The target is dihydroneopterin aldolase from Archaea.

Target sequence: MKLNEIELKAKKYFFKDVTDRDRAIFEGAITLGAIFHQYVGTPIKNDLKILEALEKSIELTMSCQPYIEKVEAKIISSKLKSGEHSYDYSELKGENLVIKVVSKYGKVRVHSGIKYIPELDFPLMYIESIEE

Starting nanobody, numbered sequentially along the chain: QWQLVESGGGLVQAGGSLRLSCTASGFTSPPLLMAWYRQTAGNEREWVAFIFSNGASIYAKSVKGRFTISRDNAKNTVYLQMNSLKPEDTAVYYCATLARSAESGPLELYWGQGTPVTVSS

Predicted structure:
């Protein structure tokens, strides 16, 4: 079943007062959560080509999510183990991710992301801006 | 035992076309992606195109619009159609796959032996 067919049937399950703005935020948030849950904990080596391939994997696969216009992903390599030989690898953590997501519903576009905030010691998921 | 078998390289005049193919077999885990990289003399290998099992693909800026990556899932084979070739495209082209080294091991890039492509002016 194509996305357009699903959306036509699914819209009635949303509360009647849900706006395009609410929907754009909701869809962006689902994608941020999906990225975090799917990739945090991944065993990864601090190898430039492997990290680049994983960044592109995140961007391409998550851009296929409904109502997602764009995903940008960067893995912060300076926070991974380095210098130890081929047997030395780390698990990807939230602090290693810099994610930017653009979601769109109707004419509303929401910019959101994941970024480690040193003052909070936390990989924050947040809304950066909303274009109506 | 895993294998990546490339073919289709050769000599072609500028403006011409070539089609590369690569078949993957014997991997313990399904590959996360299949890819083409290329290497020019004196440089490191650089990515050219990535493709996922669902057919979604992305291209390096230098080849976008000229190269097309495609996949036959039944044969576990990936293709690179290279059109409007330029002398700058001269390189050894490598098939690669990103997959786990073991069921719960780290991600690794696995490489084929490479297939040379020469574009003459």
């Amino acid at each position: 079943m194509k996305l357009n067919e699903i959306e036509l049937k699914a819209k009635k399950y949303f509360f009647k007062d849900v706006t395009d703005r609410d929907r754009a935020i909701f869809e962006g948030a689902i994608t941020l959560g999906a990225i975090f849950h799917q990739y945090v904990g991944t065993p990864i080596k601090n190898d430039l080509k492997i990290l680049e391939a994983l960044e592109k994997s995140i961007e391409l696969t998550m851009s296929c999510q409904p109502y997602i216009e764009k995903v940008e992903a960067k893995i912060i390599s300076s926070k991974l183990k380095s210098g130890e030989h081929s047997y030395d690898y780390s698990e990807l953590k939230g602090e290693n991710l810099v994610i930017k997501v653009v979601s769109k519903y109707g004419k509303v576009r929401v910019h959101s992301g994941i970024k480690y905030i040193p003052e909070l010691d936390f990989p924050l998921m947040y809304i950066e801006s909303i274009e109506e | 035992q895993w294998q990546l078998v490339e073919s289709g390289g050769g000599l072609v005049q500028a403006g011409g076309s070539l089609r590369l193919s690569c078949t993957a077999s014997g991997f313990t885990s399904p590959p996360l992606l299949m890819a083409w990289y290329r290497q020019t003399a004196g440089n490191e290998r650089e990515w050219v195109a990535f493709i996922f099992s669902n057919g979604a693909s992305i291209y390096a800026k230098s080849v976008k619009g000229r190269f097309t990556i495609s996949r036959d899932n039944a044969k576990n084979t990936v293709y690179l159609q290279m059109n409007s070739l330029k002398p700058e495209d001269t390189a050894v082209y490598y098939c690669a796959t990103l997959a786990r080294s073991a069921e719960s091991g780290p991600l690794e890039l696995y490489w084929g032996q490479g297939t040379p492509v020469t574009v003459s002016s």

All structures and outcomes described here are computed predictions, and none has been measured in an experiment.

The first mutant, R100P/P106N, changes the nanobody's CDR3 loop, where R100 rests against target P43 and P106 lies against target P43, K45 and Y89. Predicted binding is greatly reduced, and no reliable bound arrangement emerges. Moving a proline may reshape the loop, and asparagine may suit the nonpolar contacts poorly, but the two effects cannot be separated. The starting design remains the parent sequence, on which the next mutant is built.

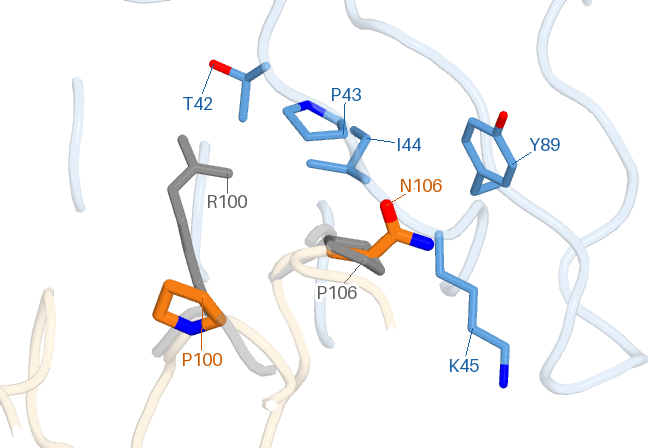
R100P/P106N is shown near target P43, K45 and Y89, with old side chains in gray, new ones in orange and target residues in blue. Here and below, any dashes link polar atoms that lie close in one sampled model; a bond that most other predictions lack is treated as absent in the text.

L98Y replaces a CDR3 leucine that touches A53 on a target helix. This mutant is a far poorer predicted binder and is set aside. It cannot be placed on the target with confidence, plausibly because a rigid tyrosine ring needs more room than the helix face allows.

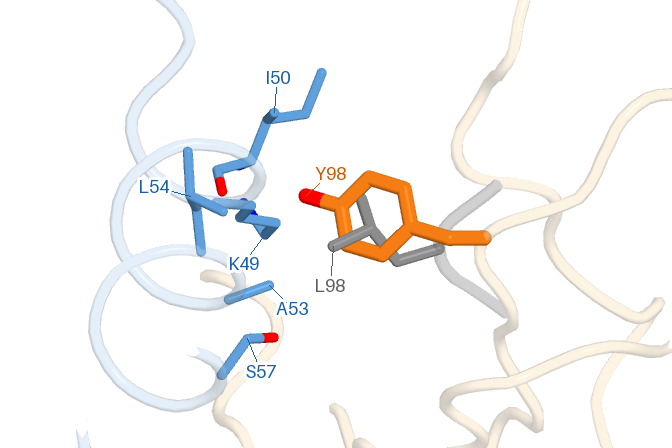
L98Y is overlaid on the parent's pose beside target I50, A53 and L54.

In E108S, serine replaces a CDR3 glutamate that lies along target K45 and forms a salt bridge with it. Predicted binding is essentially unchanged, so the parent sequence stays. Serine only grazes target K45 and I50, and binder L107 loses its contact with target I44. The salt bridge seems to contribute little, as is common when water competes for the charges.

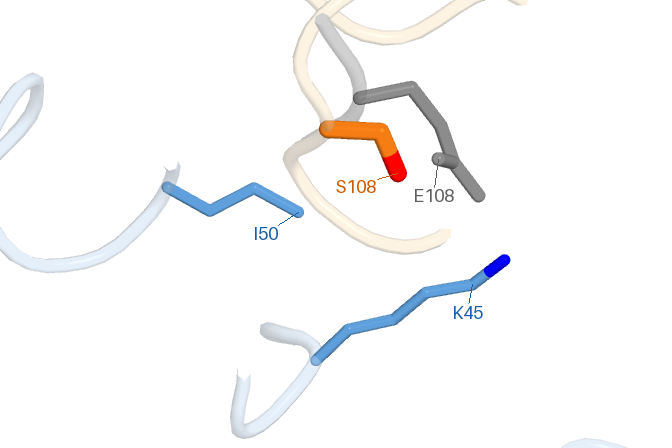
E108S is shown with target K45 and I50.

P106W/L109I alters both the proline against target P43, K45 and Y89 and a CDR3 leucine against target K49 and I50. The pair sharply reduces predicted binding, leaves no dependable pose and is dropped. Tryptophan may be too large, or isoleucine's branch near the backbone may fit badly where leucine sat.

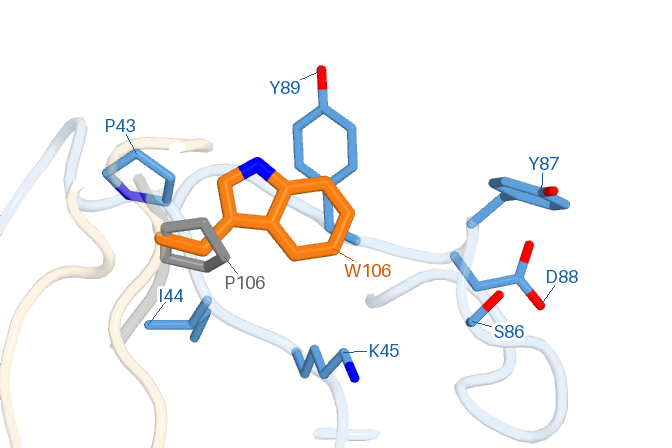
P106W is shown among target P43, K45, Y87 and Y89.

I58T/P106I combines a substitution in CDR2, where binder I58 touches target L60, with another at the proline beside target P43, K45 and Y89. The result is a better predicted binder, which becomes the parent sequence. T58 still meets target L60, while I106 keeps the proline's partners and adds target I44, a contact that binder L107 gives up. A more polar residue at 58 or altered packing at 106 could be responsible, and this mutant cannot say which.

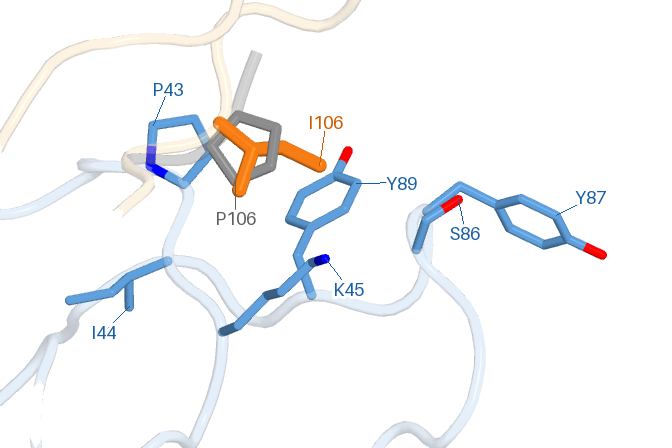
P106I is shown with target P43, I44, K45 and Y89.

F50E/E108D replaces a CDR2 ring that leans on target K56 and shortens the glutamate paired with target K45. Predicted binding is much reduced, with no convincing complex, and neither substitution is kept. Although glutamate could in principle pair with a lysine, it cannot supply the ring's broad nonpolar face. That loss is a plausible cause, though this pair alone does not clear E108D.

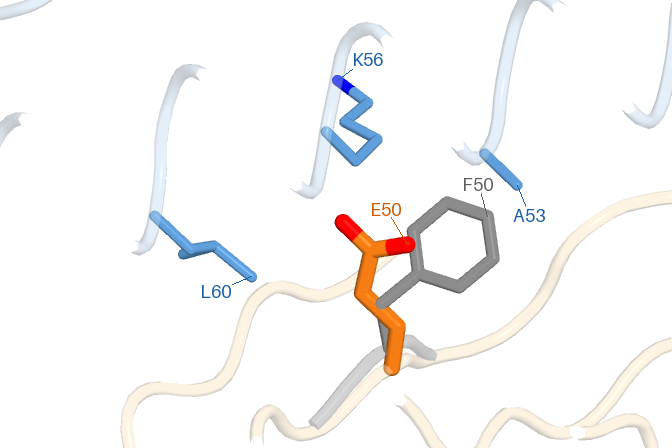
F50E is overlaid on the parent's pose near target A53, K56 and L60.

F52Y/L109K adds a hydroxyl to the CDR2 ring touching target T61 and puts lysine in place of the leucine against target K49. This is a far poorer predicted binder, and the parent sequence stands. With no trustworthy pose to inspect, the likely explanations are repulsion between the new lysine and target K49, crowding by the tyrosine, or both.

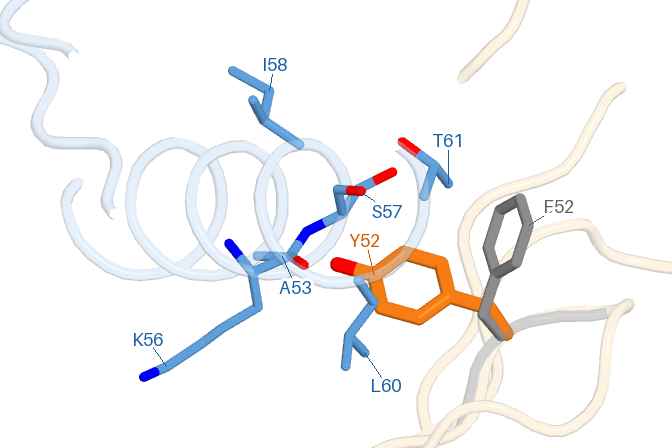
F52Y is overlaid on the parent's pose near target S57, L60 and T61.

F52Q, made alone, exchanges the same ring against target T61 for a flexible amide. Predicted binding is improved, and Q52 joins the parent sequence. The glutamine hydrogen-bonds to the side chains of target S57 and T61 and to the backbone of that serine, and it lies against target L60. Binder F50 also regains contact with target A53. Removing the bulky ring may let CDR2 settle better against the helix, with the hydrogen bonds possibly helping.

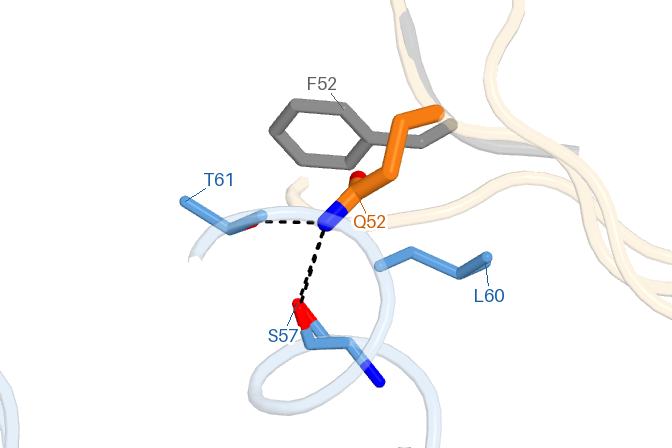
F52Q is shown with target S57, L60 and T61.

I106V trims a carbon from the isoleucine, which in the current parent meets target P43, K45 and Y89. It makes no appreciable difference to predicted binding, and I106 is retained. Valine covers the same residues plus target I44, and binder L109 picks up target I50. The smaller nonpolar side chain appears sufficient for this patch.

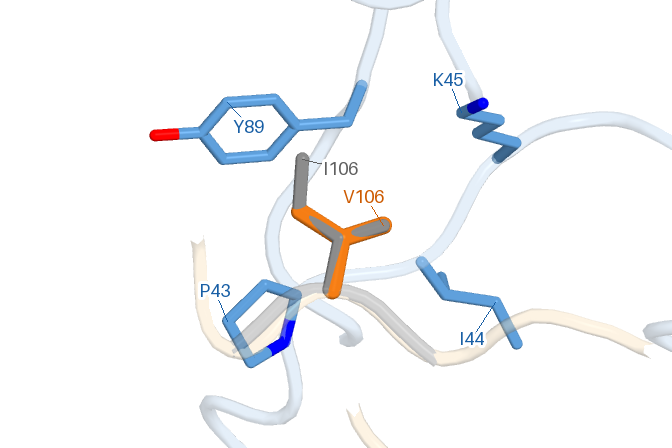
I106V is shown against target P43, I44, K45 and Y89.

R100V replaces a CDR3 arginine that now only brushes target T42 and P43. Predicted binding is greatly reduced, so arginine stays. The mutant has no reliable pose, and the loss of such faint contacts does not explain why. Valine branches close to the backbone and may disturb the shape of the loop, as proline might have in R100P/P106N.

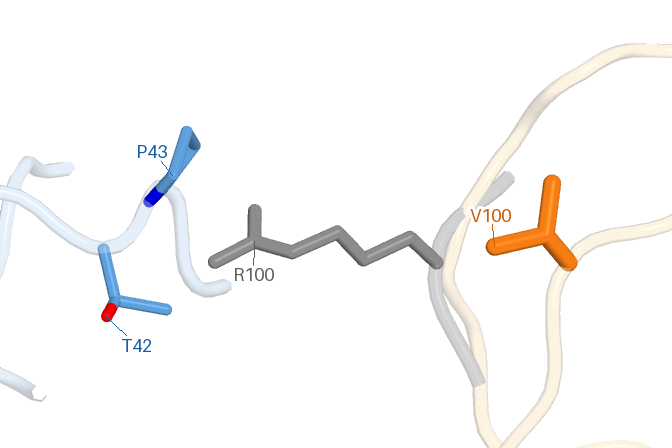
R100V is overlaid on the parent's pose beside target T42 and P43.

Q52A/S53P removes the glutamine that hydrogen-bonds to target S57 and T61 and touches target L60, and puts proline at a neighboring CDR2 position with no persistent target contact. This mutant is a better predicted binder, and both substitutions enter the parent sequence. A52 keeps the contact with target L60, while P53 still has no regular partner. The glutamine's hydrogen bonds are gone, but binder L32 in CDR1 gains a backbone hydrogen bond to target S57, and binder L107 again reaches target I44. Alanine may allow a closer approach and proline may stiffen the loop, though neither can be credited alone.

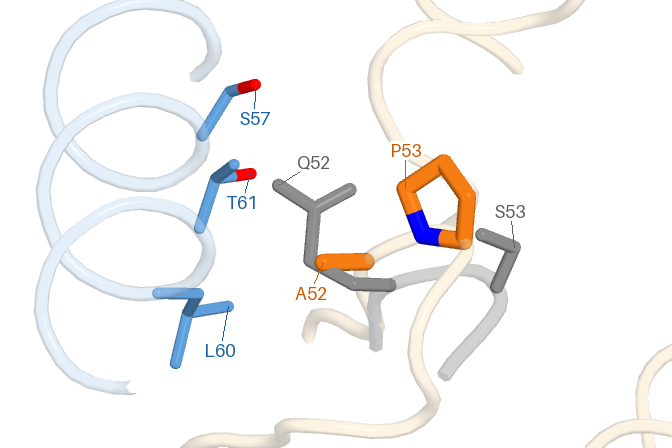
Q52A/S53P is shown near target S57, L60 and T61.

R100L puts leucine in place of the arginine that skims target T42 and P43. Predicted binding holds about level, and the parent sequence is kept. L100 makes no lasting target contact, binder L107 gains target I50, and binder E108 no longer lies closely along target K45. The positive charge therefore seems dispensable. Leucine, like arginine and unlike valine, is unbranched at its first side-chain carbon, which fits a role in loop shape, although valine was tried in a different parent.

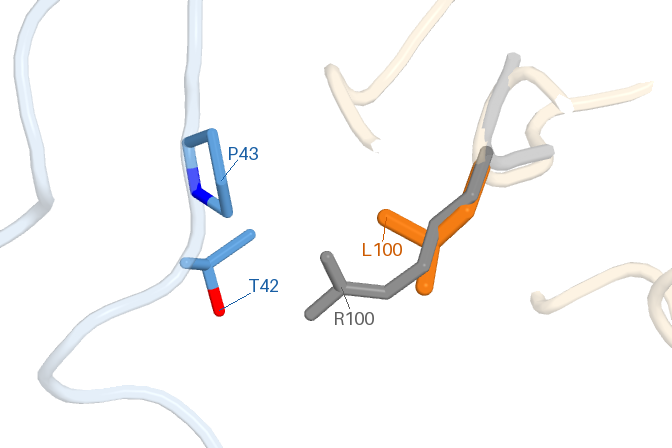
R100L is shown with target T42 and P43.

L98M/G105Y changes the leucine now seated on target A53 and L54, along with a CDR3 glycine in light contact with target P43. The mutant is a poorer predicted binder and is not carried forward. M98 keeps the leucine's partners, Y105 hardly engages target P43, and binder E108 loses its packing against target K45. These contacts explain little. The cost may come from methionine's flexibility or from losing the backbone freedom of glycine.

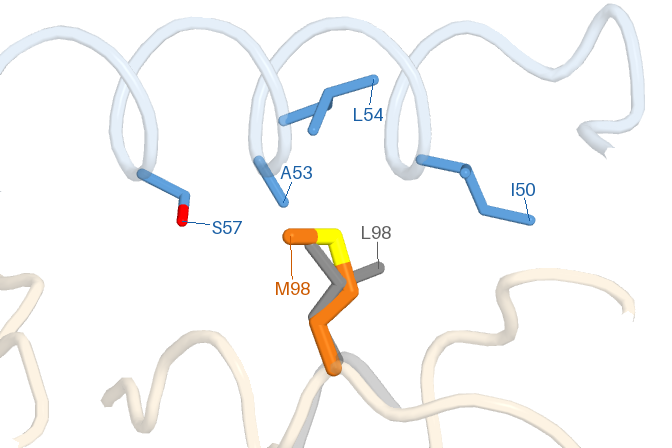
L98M is shown beside target I50, A53, L54 and S57.

L107F/L109P replaces two CDR3 leucines. L107 nestles among target T42, I44 and L54 while its backbone hydrogen-bonds to that of target P43, and L109 rests on target K49 and I50. Predicted binding is severely reduced, no well-defined complex results, and both leucines stay. Phenylalanine may overfill its site, while proline could distort the backbone nearby.

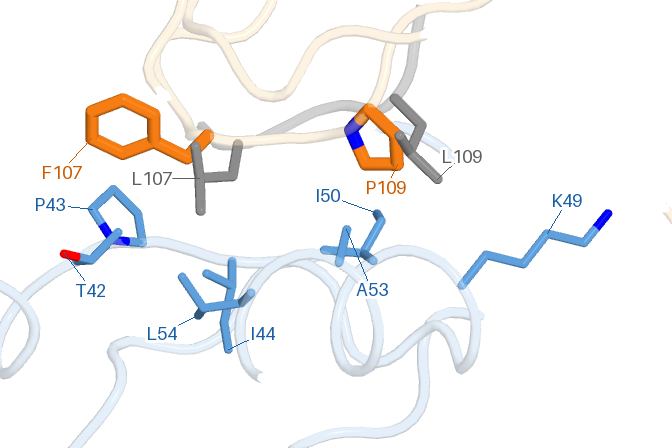
L107F/L109P is shown with target T42, P43, I44, K49, I50 and L54.

N54F/L107T enlarges a CDR2 asparagine at the fringe of target L60, T61 and C64, and shrinks the leucine held by target T42, P43, I44 and L54. The outcome is a much poorer predicted binder, leaving the parent sequence in place. F54 finds no stable contact, and T107 only grazes target P43, without the backbone hydrogen bond. The losses spread, as binder W47, F50 and I106 part from target K56, A53 and K45, respectively. This suggests that L107 anchors the wider interface, although N54F may share the blame.

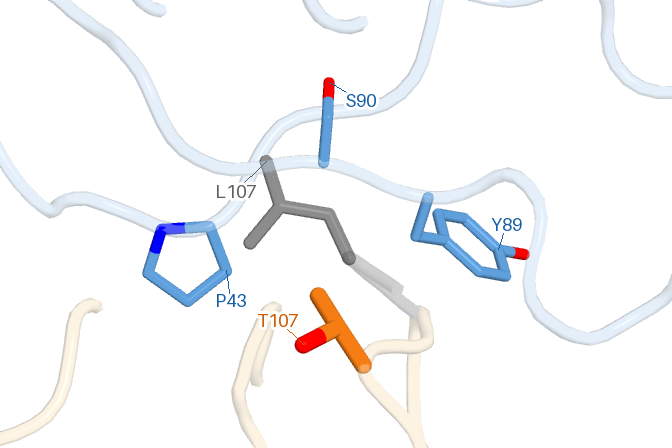
L107T is shown near target P43, Y89 and S90, with the parent binder overlaid on the mutant's pose.

I106P restores the starting proline where isoleucine touches target P43, K45 and Y89. Predicted binding is about the same, so isoleucine remains. Proline meets the same residues, and binder R100 settles against target P43. The earlier gain from I58T/P106I may thus owe more to T58, though CDR2 has changed since that comparison.

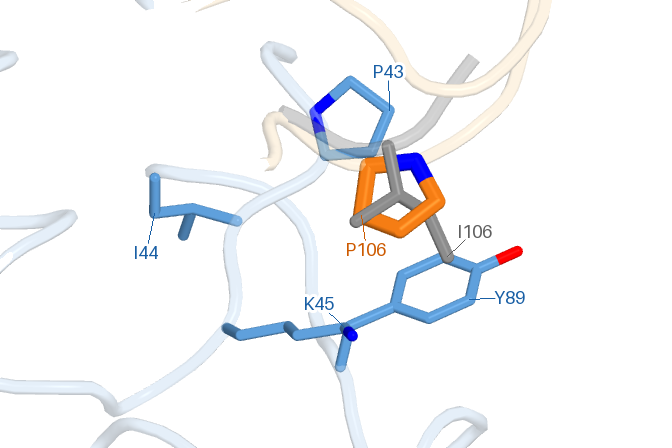
I106P is shown with target P43, I44, K45 and Y89.

I106L moves the branch of the side chain lying against target P43, K45 and Y89. The mutant is neither a better nor a poorer predicted binder and is not adopted. Leucine adds target I44 to those contacts, while binder E108 loses its packing on target K45. This patch seems to accept several nonpolar shapes of modest size.

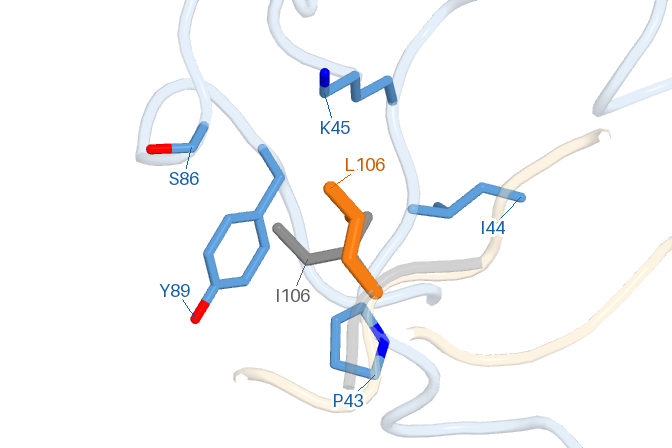
I106L is shown among target P43, I44, K45 and Y89.

S57A/E108D changes the binder's own S57, a CDR2 residue that just reaches target L60, and shortens the glutamate salt-bridged to target K45. Predicted binding is effectively unchanged, and the parent sequence stands. Alanine touches target L60 just as lightly, and aspartate keeps both the packing and the salt bridge. Its tolerance here points to F50E as the likelier cause of the drop with F50E/E108D.

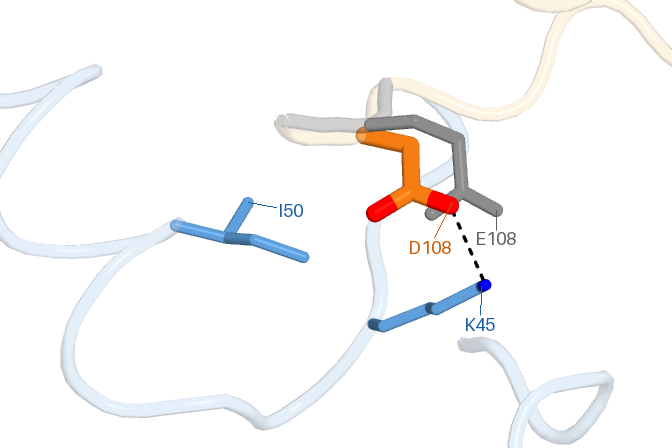
E108D is shown beside target K45 and I50.

The top-ranked design of the series is the parent sequence established by Q52A/S53P. It differs from the start by F52A/S53P/I58T/P106I and is a far better predicted binder, with a confidently modelled interface.

Final sequence: QWQLVESGGGLVQAGGSLRLSCTASGFTSPPLLMAWYRQTAGNEREWVAFIAPNGASTYAKSVKGRFTISRDNAKNTVYLQMNSLKPEDTAVYYCATLARSAESGILELYWGQGTPVTVSS

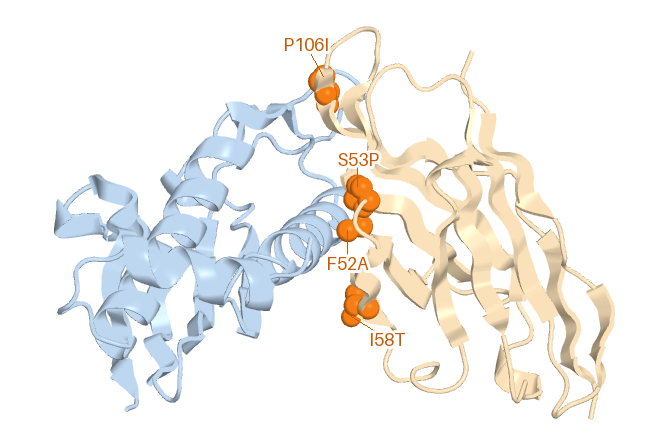
The final complex is shown with the target in pale blue, the binder in pale orange and the side chains of F52A/S53P/I58T/P106I as orange spheres.

Against this target, the predictions favor a closely fitted, largely nonpolar CDR3. Leucine is favored at 107, where it sits among target T42, I44 and L54 and pairs its backbone with target P43. It is also favored at 98, against target A53 and L54, and at 109, against target K49 and I50. Every mutant that alters one of these leucines reduces predicted binding, though only L98Y tests one alone. Position 106 accepts proline, valine, isoleucine or leucine. Position 100 accepts arginine or leucine, and the salt bridge from 108 to target K45 appears optional.

Along the target helix, the predictions favor keeping binder F50 against target A53 and K56 and using something smaller than phenylalanine at 52, either glutamine or alanine together with P53. Binder A52, A56 and T58 gather around target L60. The modelled interface also includes untested binder positions: L32 and L33 meet target S57, W47 engages target E52 and K56, and E44 and W111 contact target K49.

The clearest substitutions to avoid are tyrosine at 98 and valine at 100. Paired substitutions also argue, less directly, against a charge at 50 or 109, proline at 100 or 109, asparagine or tryptophan at 106, and a bulkier or more polar residue at 107. Overall, the predictions appear to reward side chains that fit the available space and preserve the shape of the loops.